A binder for this putative acetyltransferase from Oceanobacillus faces a mixed surface. Aromatic and aliphatic side chains from the target's helices and strands lie among charged groups and polar loops, so the binder must cover the nonpolar patches while offering partners to any polar groups it takes away from water.

Target sequence: MRIRIANPGDAAGIAKVHVDAWRTTYNGILPQEFLNRLDYGNRTNLWIENLKTDTIFVAVNTKEEIIGFATGGHKKSQGYNDFQGELYAIYILEEFQGMAIGKKLLNRIVEYLKTLQINSMLVLVLKENPAVQFYHAMGAQKIDSITITIAGEKVQEEVYGWNNLEILHK

Starting design, a helical minibinder of 68 residues: MTRERLEFHFYRQFNLFEMVRTIEQLRIMRETIEELIEEGEDELLEELMEMDSDEMWERIQEIREERQ

Computed backbone of the complex, before any changes:
């Protein structure tokens, strides 16, 4: 397993990880009807566009198949003015979790943010997503909680943040 | 609600909608929301905030037809 920067040819592989990891992660958390609507084609098209402007890191196996990814950069969310950066997404196929891949992907995002002179980062995560435990273990602190509506249901979205990315060393 | 809070809420909703909507639908929805925010249409924005992606898409199509 190794981590590299994504190229435009990776869009479908990233989309597959994104959809598959969403289904395993949010099973029992988001409505099944919503998860049934996830679409590899639409997601691939969105990744084709995002790869033109965004930096994405992929984790690949020995066959060069994409098994995980992370993307981040300047904060896109409004508010929370103490934070300059944002982790937009981090997902790993279920069968490859628990192998420290998430930490390695996060470290590559932090290295990238430092090249942008960014030393703080936030992430938005559903309260019931197990990734909350990962962010806490990586030194993030809960900043806020808001309610959002998905498929007619209200769910709790949490904001976690790192005020100082120096605590995240390789 | 402040402009920052409105923008934050729709930002997060659209991140979720990206999993089930086409690029073109998302573009239209985002552009319409931005216009409504600039116009100060707070009551309409609060209505939209409570919708799922299917409801919001249909409501936005109605809004755009009314404005043509």
């Amino acid at each position: 397993m190794r981590i590299r920067i994504a190229n435009p040819g990776d869009a479908a592989g990233i989309a597959k990880v994104h959809v598959d990891a969403w289904r395993t992660t949010y099973n029992g958390i988001l409505p099944q009807e919503f998860l049934n609507r996830l679409d590899y084609g639409n997601r691939t098209n969105l990744w084709i566009e995002n790869l033109k402007t965004d930096t994405i890191f992929v984790a690949v196996n020995t066959k060069e198949e994409i098994i995980g990814f992370a993307t981040g950069g300047h904060k896109k969310s409004q508010g929370y003015n103490d934070f300059q950066g944002e982790l937009y997404a981090i997902y790993i196929l279920e069968e490859f979790q628990g192998m420290a891949i998430g930490k390695k992907l996060l470290n590559r995002i932090v290295e990238y943010l430092k090249t942008l002179q960014i030393n703080s980062m936030l992430v938005l995560v559903l309260k019931e997503n197990p990734a909350v435990q990962f962010y806490h273990a990586m030194g993030a602190q809960k900043i806020d909680s808001i309610t959002i509506t998905i498929a007619g249901e209200k769910v709790q979205e949490e904001v976690y943040g790192w005020n100082n990315l120096e605590i995240l060393h390789k | 609600m402040t402009r920052e809070r409105l923008e934050f809420h729709f930002y997060r909703q659209f991140n979720l909608f990206e999993m089930v909507r086409t690029i073109e639908q998302l573009r239209i929805m985002r552009e319409t929301i931005e216009e409504l925010i600039e116009e100060g249409e707070d009551e309409l924005l609060e209505e939209l905030m409570e919708m799922d992606s299917d409801e919001m898409w249909e409501r936005i199509q109605e809004i755009r037809e009314e404005r043509q």

All structures and binding outcomes here come from computer prediction, and none has been measured in an experiment. Each candidate adds its mutations to the running best, which is initially the starting design. Mutated residues always belong to the binder.

## Candidate 1

R5F, Y11M and R12Q alter the first helix. R5 hydrogen-bonds to target Y80 and pairs with D144. Y11 lies against target K76, S77 and L124 and hydrogen-bonds to E86, while R12 touches target L124 and forms a salt bridge with E157.

The candidate is predicted to bind far worse and cannot be placed reliably. A plausible cause is that the target's carboxylates lose their original partners together.

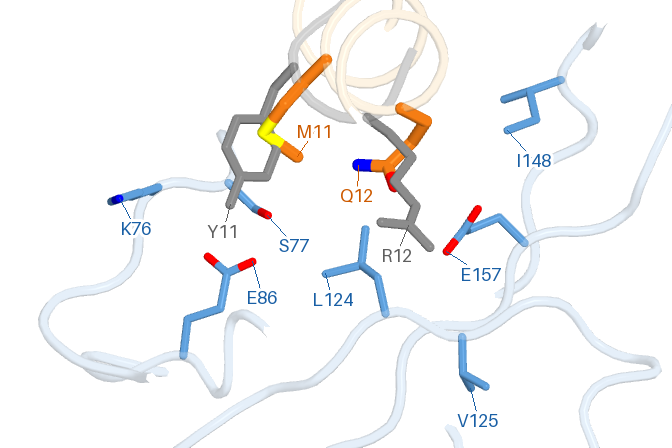
R12Q and Y11M, with old side chains in gray, new ones in orange, and target residues including E86, L124 and E157 in blue. Each close-up shows one of several predicted models, with close polar atoms joined by dashes; the description keeps to bonds found in a majority of the models.

## Candidate 2

The mutations are L16I, I23V and E50Q. L16 rests against target W22, I148 and I150, I23 meets target N45 and L46, and E50 pairs with target K154.

Together they are predicted to strengthen binding, and all three enter the running best. I16 trades target I148 for F34, V23 keeps the same neighbors, and Q50 hydrogen-bonds to target T149 and K154. Binder M19 also gains a backbone hydrogen bond with target D39, and binder V20 reaches target L38. The end of the first helix may sit more snugly, though no single mutation can be credited.

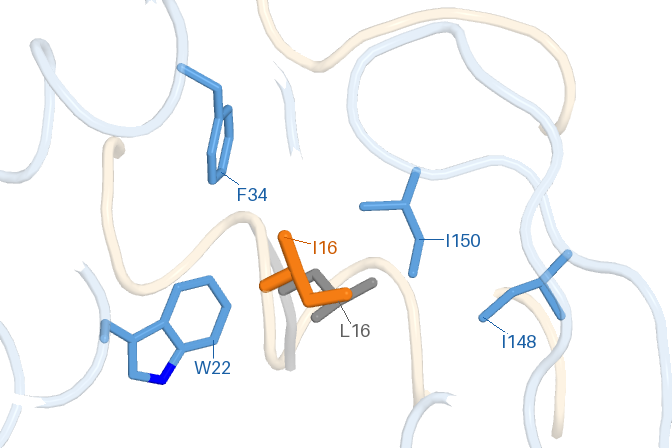
L16I beside target W22, F34, I148 and I150.

## Candidate 3

This candidate carries F8I, M19L and Q50D. F8 covers target S77, Y80, L124, I146 and V159. M19 nestles among target H18, V19, W22, L38 and R43, and Q50 hydrogen-bonds to target T149 and K154.

Predicted binding weakens sharply. I8 touches only target Q78 and Y80, L19 loses target V19, and D50 merely grazes target T149. Isoleucine branches next to the backbone and leucine is shorter than methionine, so both may fit their sites poorly despite being hydrophobic.

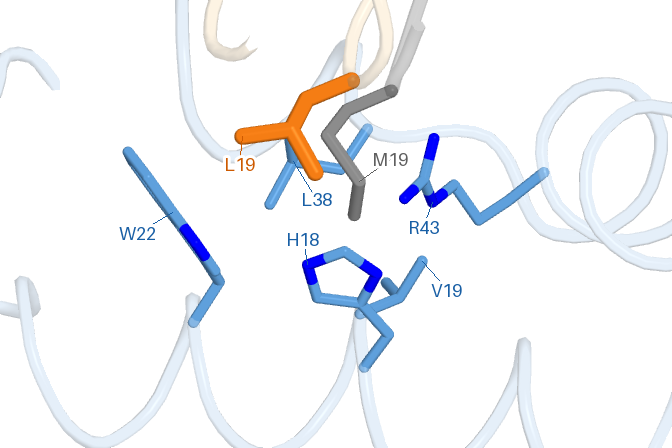
M19L among target H18, V19, W22, L38 and R43.

## Candidate 4

Y11D, V23Y and D52Y replace the tyrosine bonded to target E86, the valine against target N45 and L46, and a loop aspartate beside target A151.

The set is predicted to weaken binding greatly, and no dependable complex emerges. Aspartate at position 11 would remove the ring's packing and bring negative charge toward E86, a likely contributor.

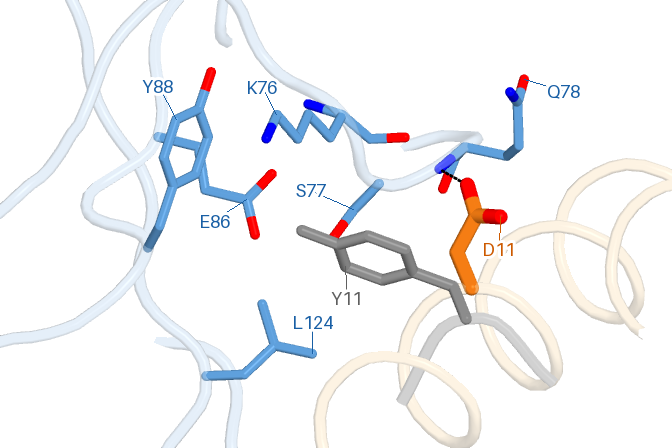
Y11D near target K76, S77, E86 and L124.

## Candidate 5

Next come R21M, V23L and D52P. R21 sits near the like charge of target R37, V23 touches target N45 and L46, and D52 touches target A151.

Predicted binding is essentially unchanged, so the mutations are not kept. M21 brushes target N42 and L46, L23 meets target L46 and E49, and P52 rests on target A151 and G152. These positions seem tolerant, although gains and losses could be cancelling.

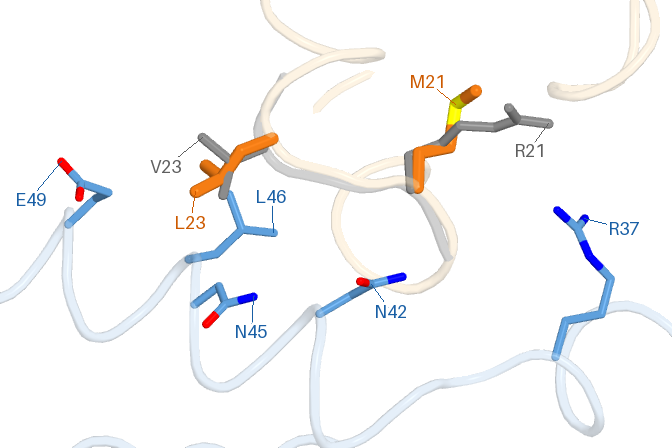
V23L and R21M with target R37, N42, N45, L46 and E49.

## Candidate 6

F8I is now combined with E18M and R21M. F8 spans the target patch around Y80 and I146, E18 pairs with target R43 and touches L46, and R21 lies near target R37.

This design is predicted to bind much worse. I8 again reaches only target Q78 and Y80. M18 stays against target R43 and L46 and makes a backbone hydrogen bond to R43, but cannot form a salt bridge. Since R21M also appears in a neutral candidate, suspicion falls on the other two mutations.

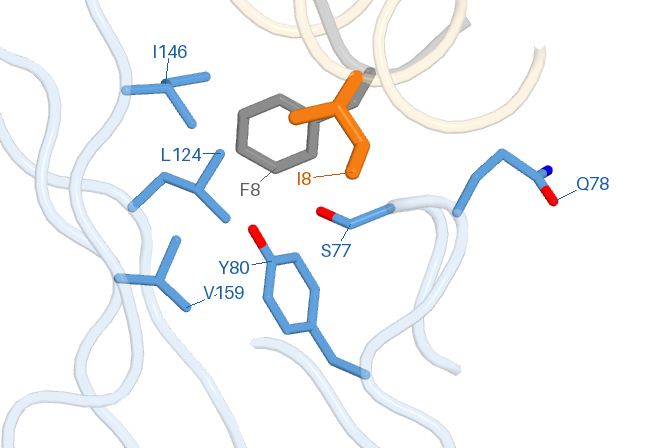
F8I with target S77, Q78, Y80, L124, I146 and V159.

## Candidate 7

F8E, M19V and V20E change three nonpolar residues. F8 lies by target Y80 and I146, M19 occupies the pocket at target W22, and V20 contacts target F34, R37 and L38.

Much weaker binding is predicted, with no trustworthy placement. Burying carboxylates against nonpolar surfaces is probably costly, and valine may leave the methionine pocket partly empty.

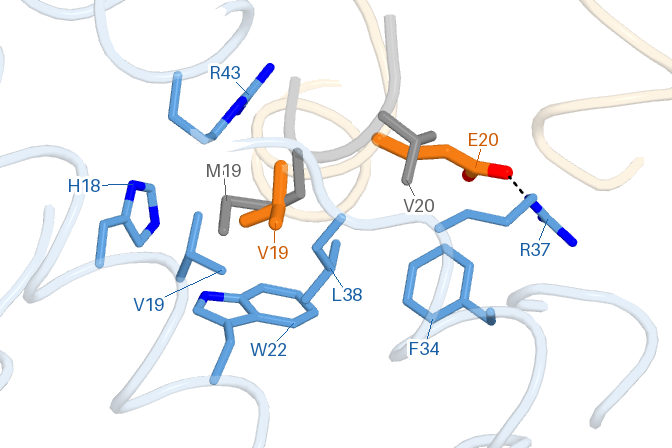
M19V and V20E near target H18, W22, F34, R37 and L38.

## Candidate 8

The mutations F8T, Y11S and M19L affect the residues that meet target Y80, E86 and W22, respectively.

They are predicted to weaken binding severely. The binder's position is too uncertain to assign contacts, but all three side chains are shorter and presumably cover less of the target.

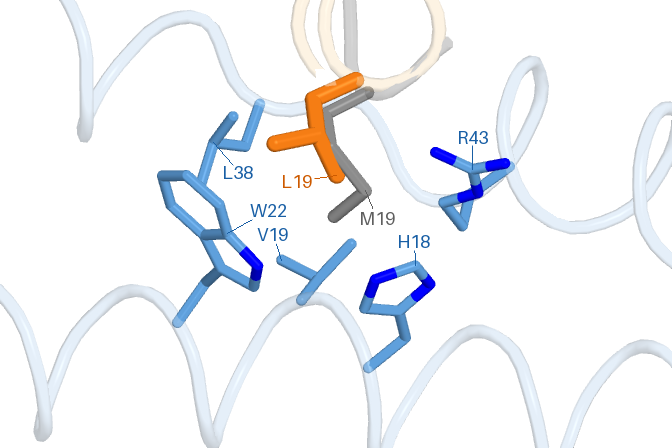
M19L surrounded by target H18, V19, W22, L38 and R43.

## Candidate 9

Here the mutations are E4H, F8Q and R12Y. E4 skims target Q78, G79 and N81, and F8 covers the patch around target I146. R12 lies along target L124 and I148 and pairs with E157.

The candidate is predicted to bind far worse. H4 remains marginal. Q8 hydrogen-bonds to target S77 and the Q78 backbone but leaves L124, I146 and V159. Y12 touches those three and E157, without a salt bridge. The new contacts apparently do not repay the lost charge pair and nonpolar packing at position 8.

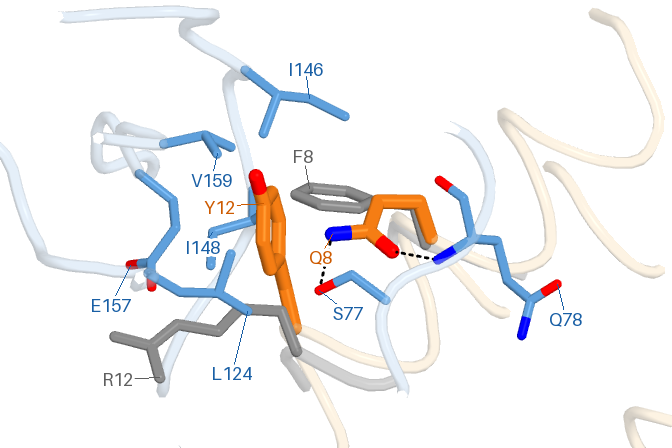
R12Y and F8Q with target S77, Q78, L124, I146 and E157.

## Candidate 10

E7H, M19F and D52Y change residues that touch target Q78, the pocket at target W22, and target A151, respectively.

Predicted binding falls steeply, and the modelled arrangement is unreliable. A rigid ring may not fit where flexible methionine does, though the other mutations could share the responsibility.

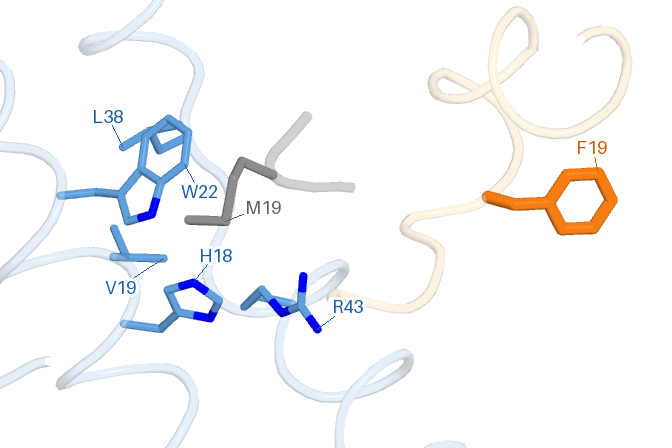
M19F laid onto the earlier design's pose, with target H18, V19, W22, L38 and R43.

## Candidate 11

This candidate has E4S, E7H and Q13S. E4 skims the target loop around G79, E7 leans on target Q78, and Q13 hydrogen-bonds to the backbone of target T149.

It is predicted to bind much worse. S4 bonds to the target G79 backbone, H7 keeps target Q78, and S13 only grazes target I148. Binder M19 and V20 lose their respective contacts with target D39 and L38. These modest shifts do not clearly explain so large an effect.

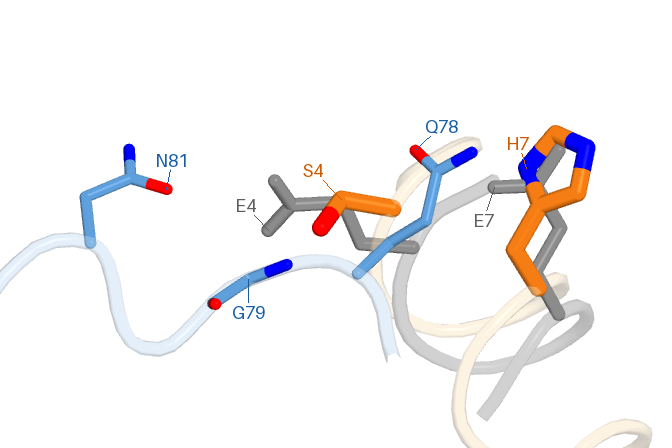
E4S and E7H beside target Q78, G79 and N81.

## Candidate 12

Y11Q accompanies V23M and D54E. Y11 bonds to target E86 and lies against K76, S77 and L124. V23 meets target N45 and L46, and D54 pairs with target R37.

The combination is predicted to weaken binding markedly. Q11 makes no lasting contact, whereas M23 meets target L46 and E49 and E54 keeps the salt bridge. The missing tyrosine is therefore the likeliest cause.

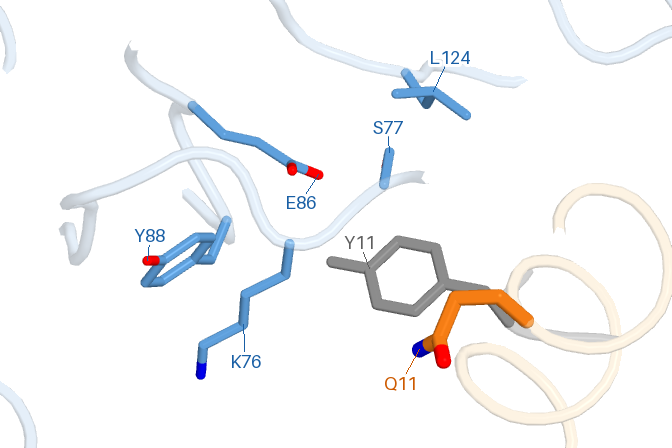
Y11Q with target K76, S77, E86, Y88 and L124.

## Candidate 13

Y11R, Q13L and M49I replace the partner of target E86, the glutamine bonded to the target T149 backbone, and a methionine that brushes T149.

Far worse binding is predicted. R11 touches only target K76, L13 scarcely reaches T149, and I49 has no stable partner. Arginine does not pair with E86 despite its charge, suggesting that this site depends on tyrosine's shape and hydroxyl placement.

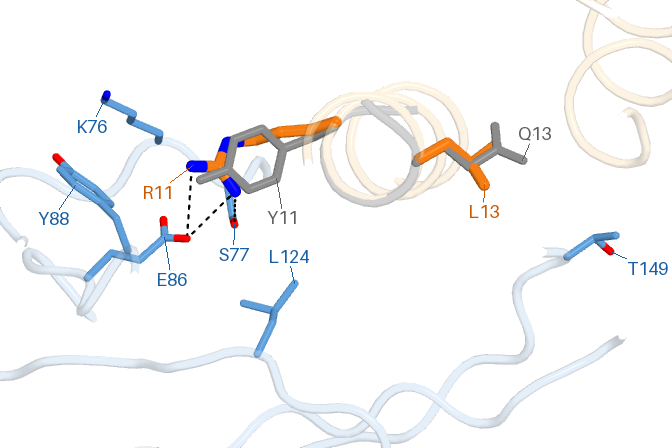
Y11R and Q13L near target K76, E86, L124 and T149.

## Candidate 14

Q13Y, I16W and D54W introduce aromatic rings. Q13 bonds to the target T149 backbone, I16 contacts target W22, F34 and I150, and D54 pairs with target R37.

The design is predicted to bind much worse. Y13 keeps the backbone bond, and W16 spreads to target Y26, L30, L126 and I148 and hydrogen-bonds to E157. However, W54 touches R37 without a salt bridge, and binder Y11 leaves target L124. The added bulk may strain the fit, so broader contact need not be an advantage.

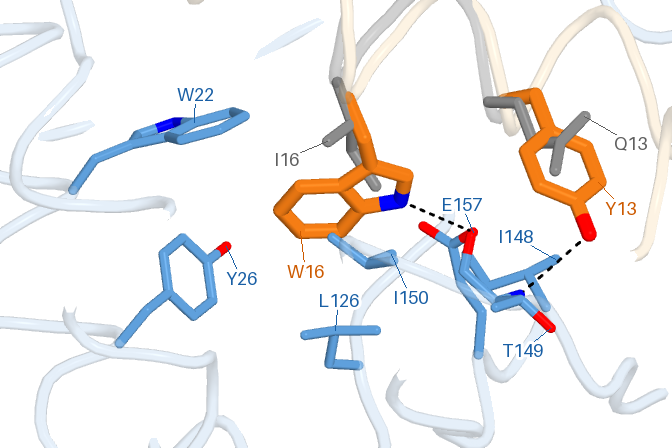
I16W and Q13Y with target W22, Y26, T149, I150 and E157.

## Candidate 15

The mutations are R5K, F8L and I16S. In the running best, R5 only brushes target I146. F8 covers target S77, Y80, L124, I146 and V159, and I16 meets target W22, F34 and I150.

This candidate is predicted to bind better and becomes the running best. K5 has no persistent contact, L8 retains target S77, Y80 and I146, and S16 retains target W22 and F34. New hydrogen bonds involving backbone atoms link binder R12, V20 and M49 to target L124, N42 and T149, respectively, although binder Q13 loses its bond. Smaller side chains may let the binder settle differently, with leucine keeping an I146 contact that isoleucine misses.

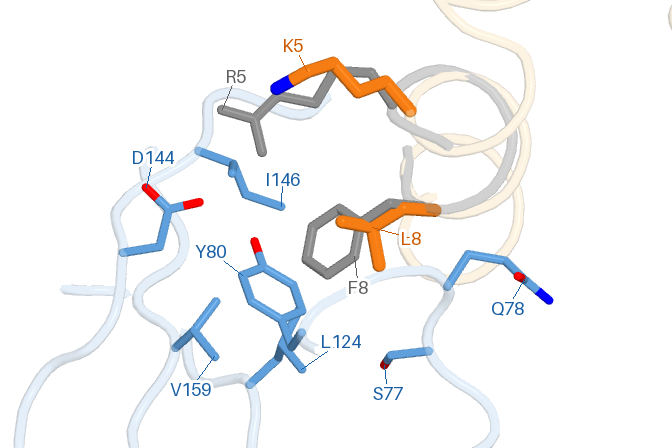
F8L and R5K near target S77, Y80, D144 and I146.

## Candidate 16

Y11N, E18Y and M51Q are made together. Y11 bonds to target E86 beside K76 and S77, E18 pairs with target R43 and touches L46, and M51 grazes target T149.

They are predicted to weaken binding greatly, leaving no well-defined complex. Asparagine is probably too short to reach E86, and tyrosine cannot replace the charge that faces R43.

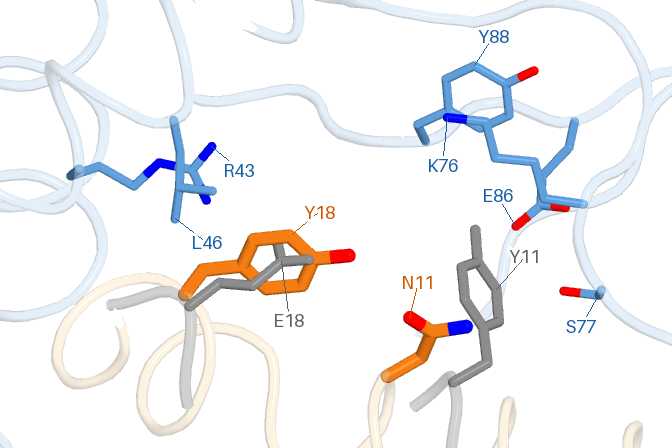
Y11N and E18Y laid onto the earlier design's pose, with target R43, L46, K76 and E86.

## The resulting design

The overall best is candidate 15, which is predicted to bind far better than the start and differs from it by R5K, F8L, L16S, I23V and E50Q.

Final sequence: MTREKLELHFYRQFNSFEMVRTVEQLRIMRETIEELIEEGEDELLEELMQMDSDEMWERIQEIREERQ

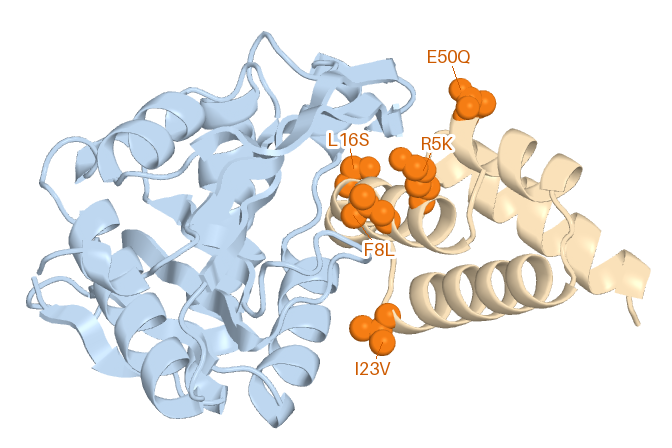
The final complex, with the target in pale blue, the binder in pale orange, and side chains that differ from the start as orange spheres.

Because the mutations come in groups, preferences at single positions are inferences. The predictions favor an interface carried by the binder's first helix, with tyrosine at 11 bonding to target E86 and methionine at 19 filling the pocket at target W22. At 8 they favor leucine or phenylalanine, either of which spans target Y80 and I146. Binder R12, E18 and D54 supply charges opposite target E157, R43 and R37. Aliphatic residues complete the surface, with binder V20 on target F34 and L38, and binder V23 and L26 on target L46.

Position 16 appears suited to a small or medium side chain, and the winning sets both reduce bulk while preserving the main contacts. The predictions disfavor designs that replace Y11 or M19, put isoleucine or a polar residue at 8, place tryptophan at 16, or give up the salt bridges at 12, 18 and 54.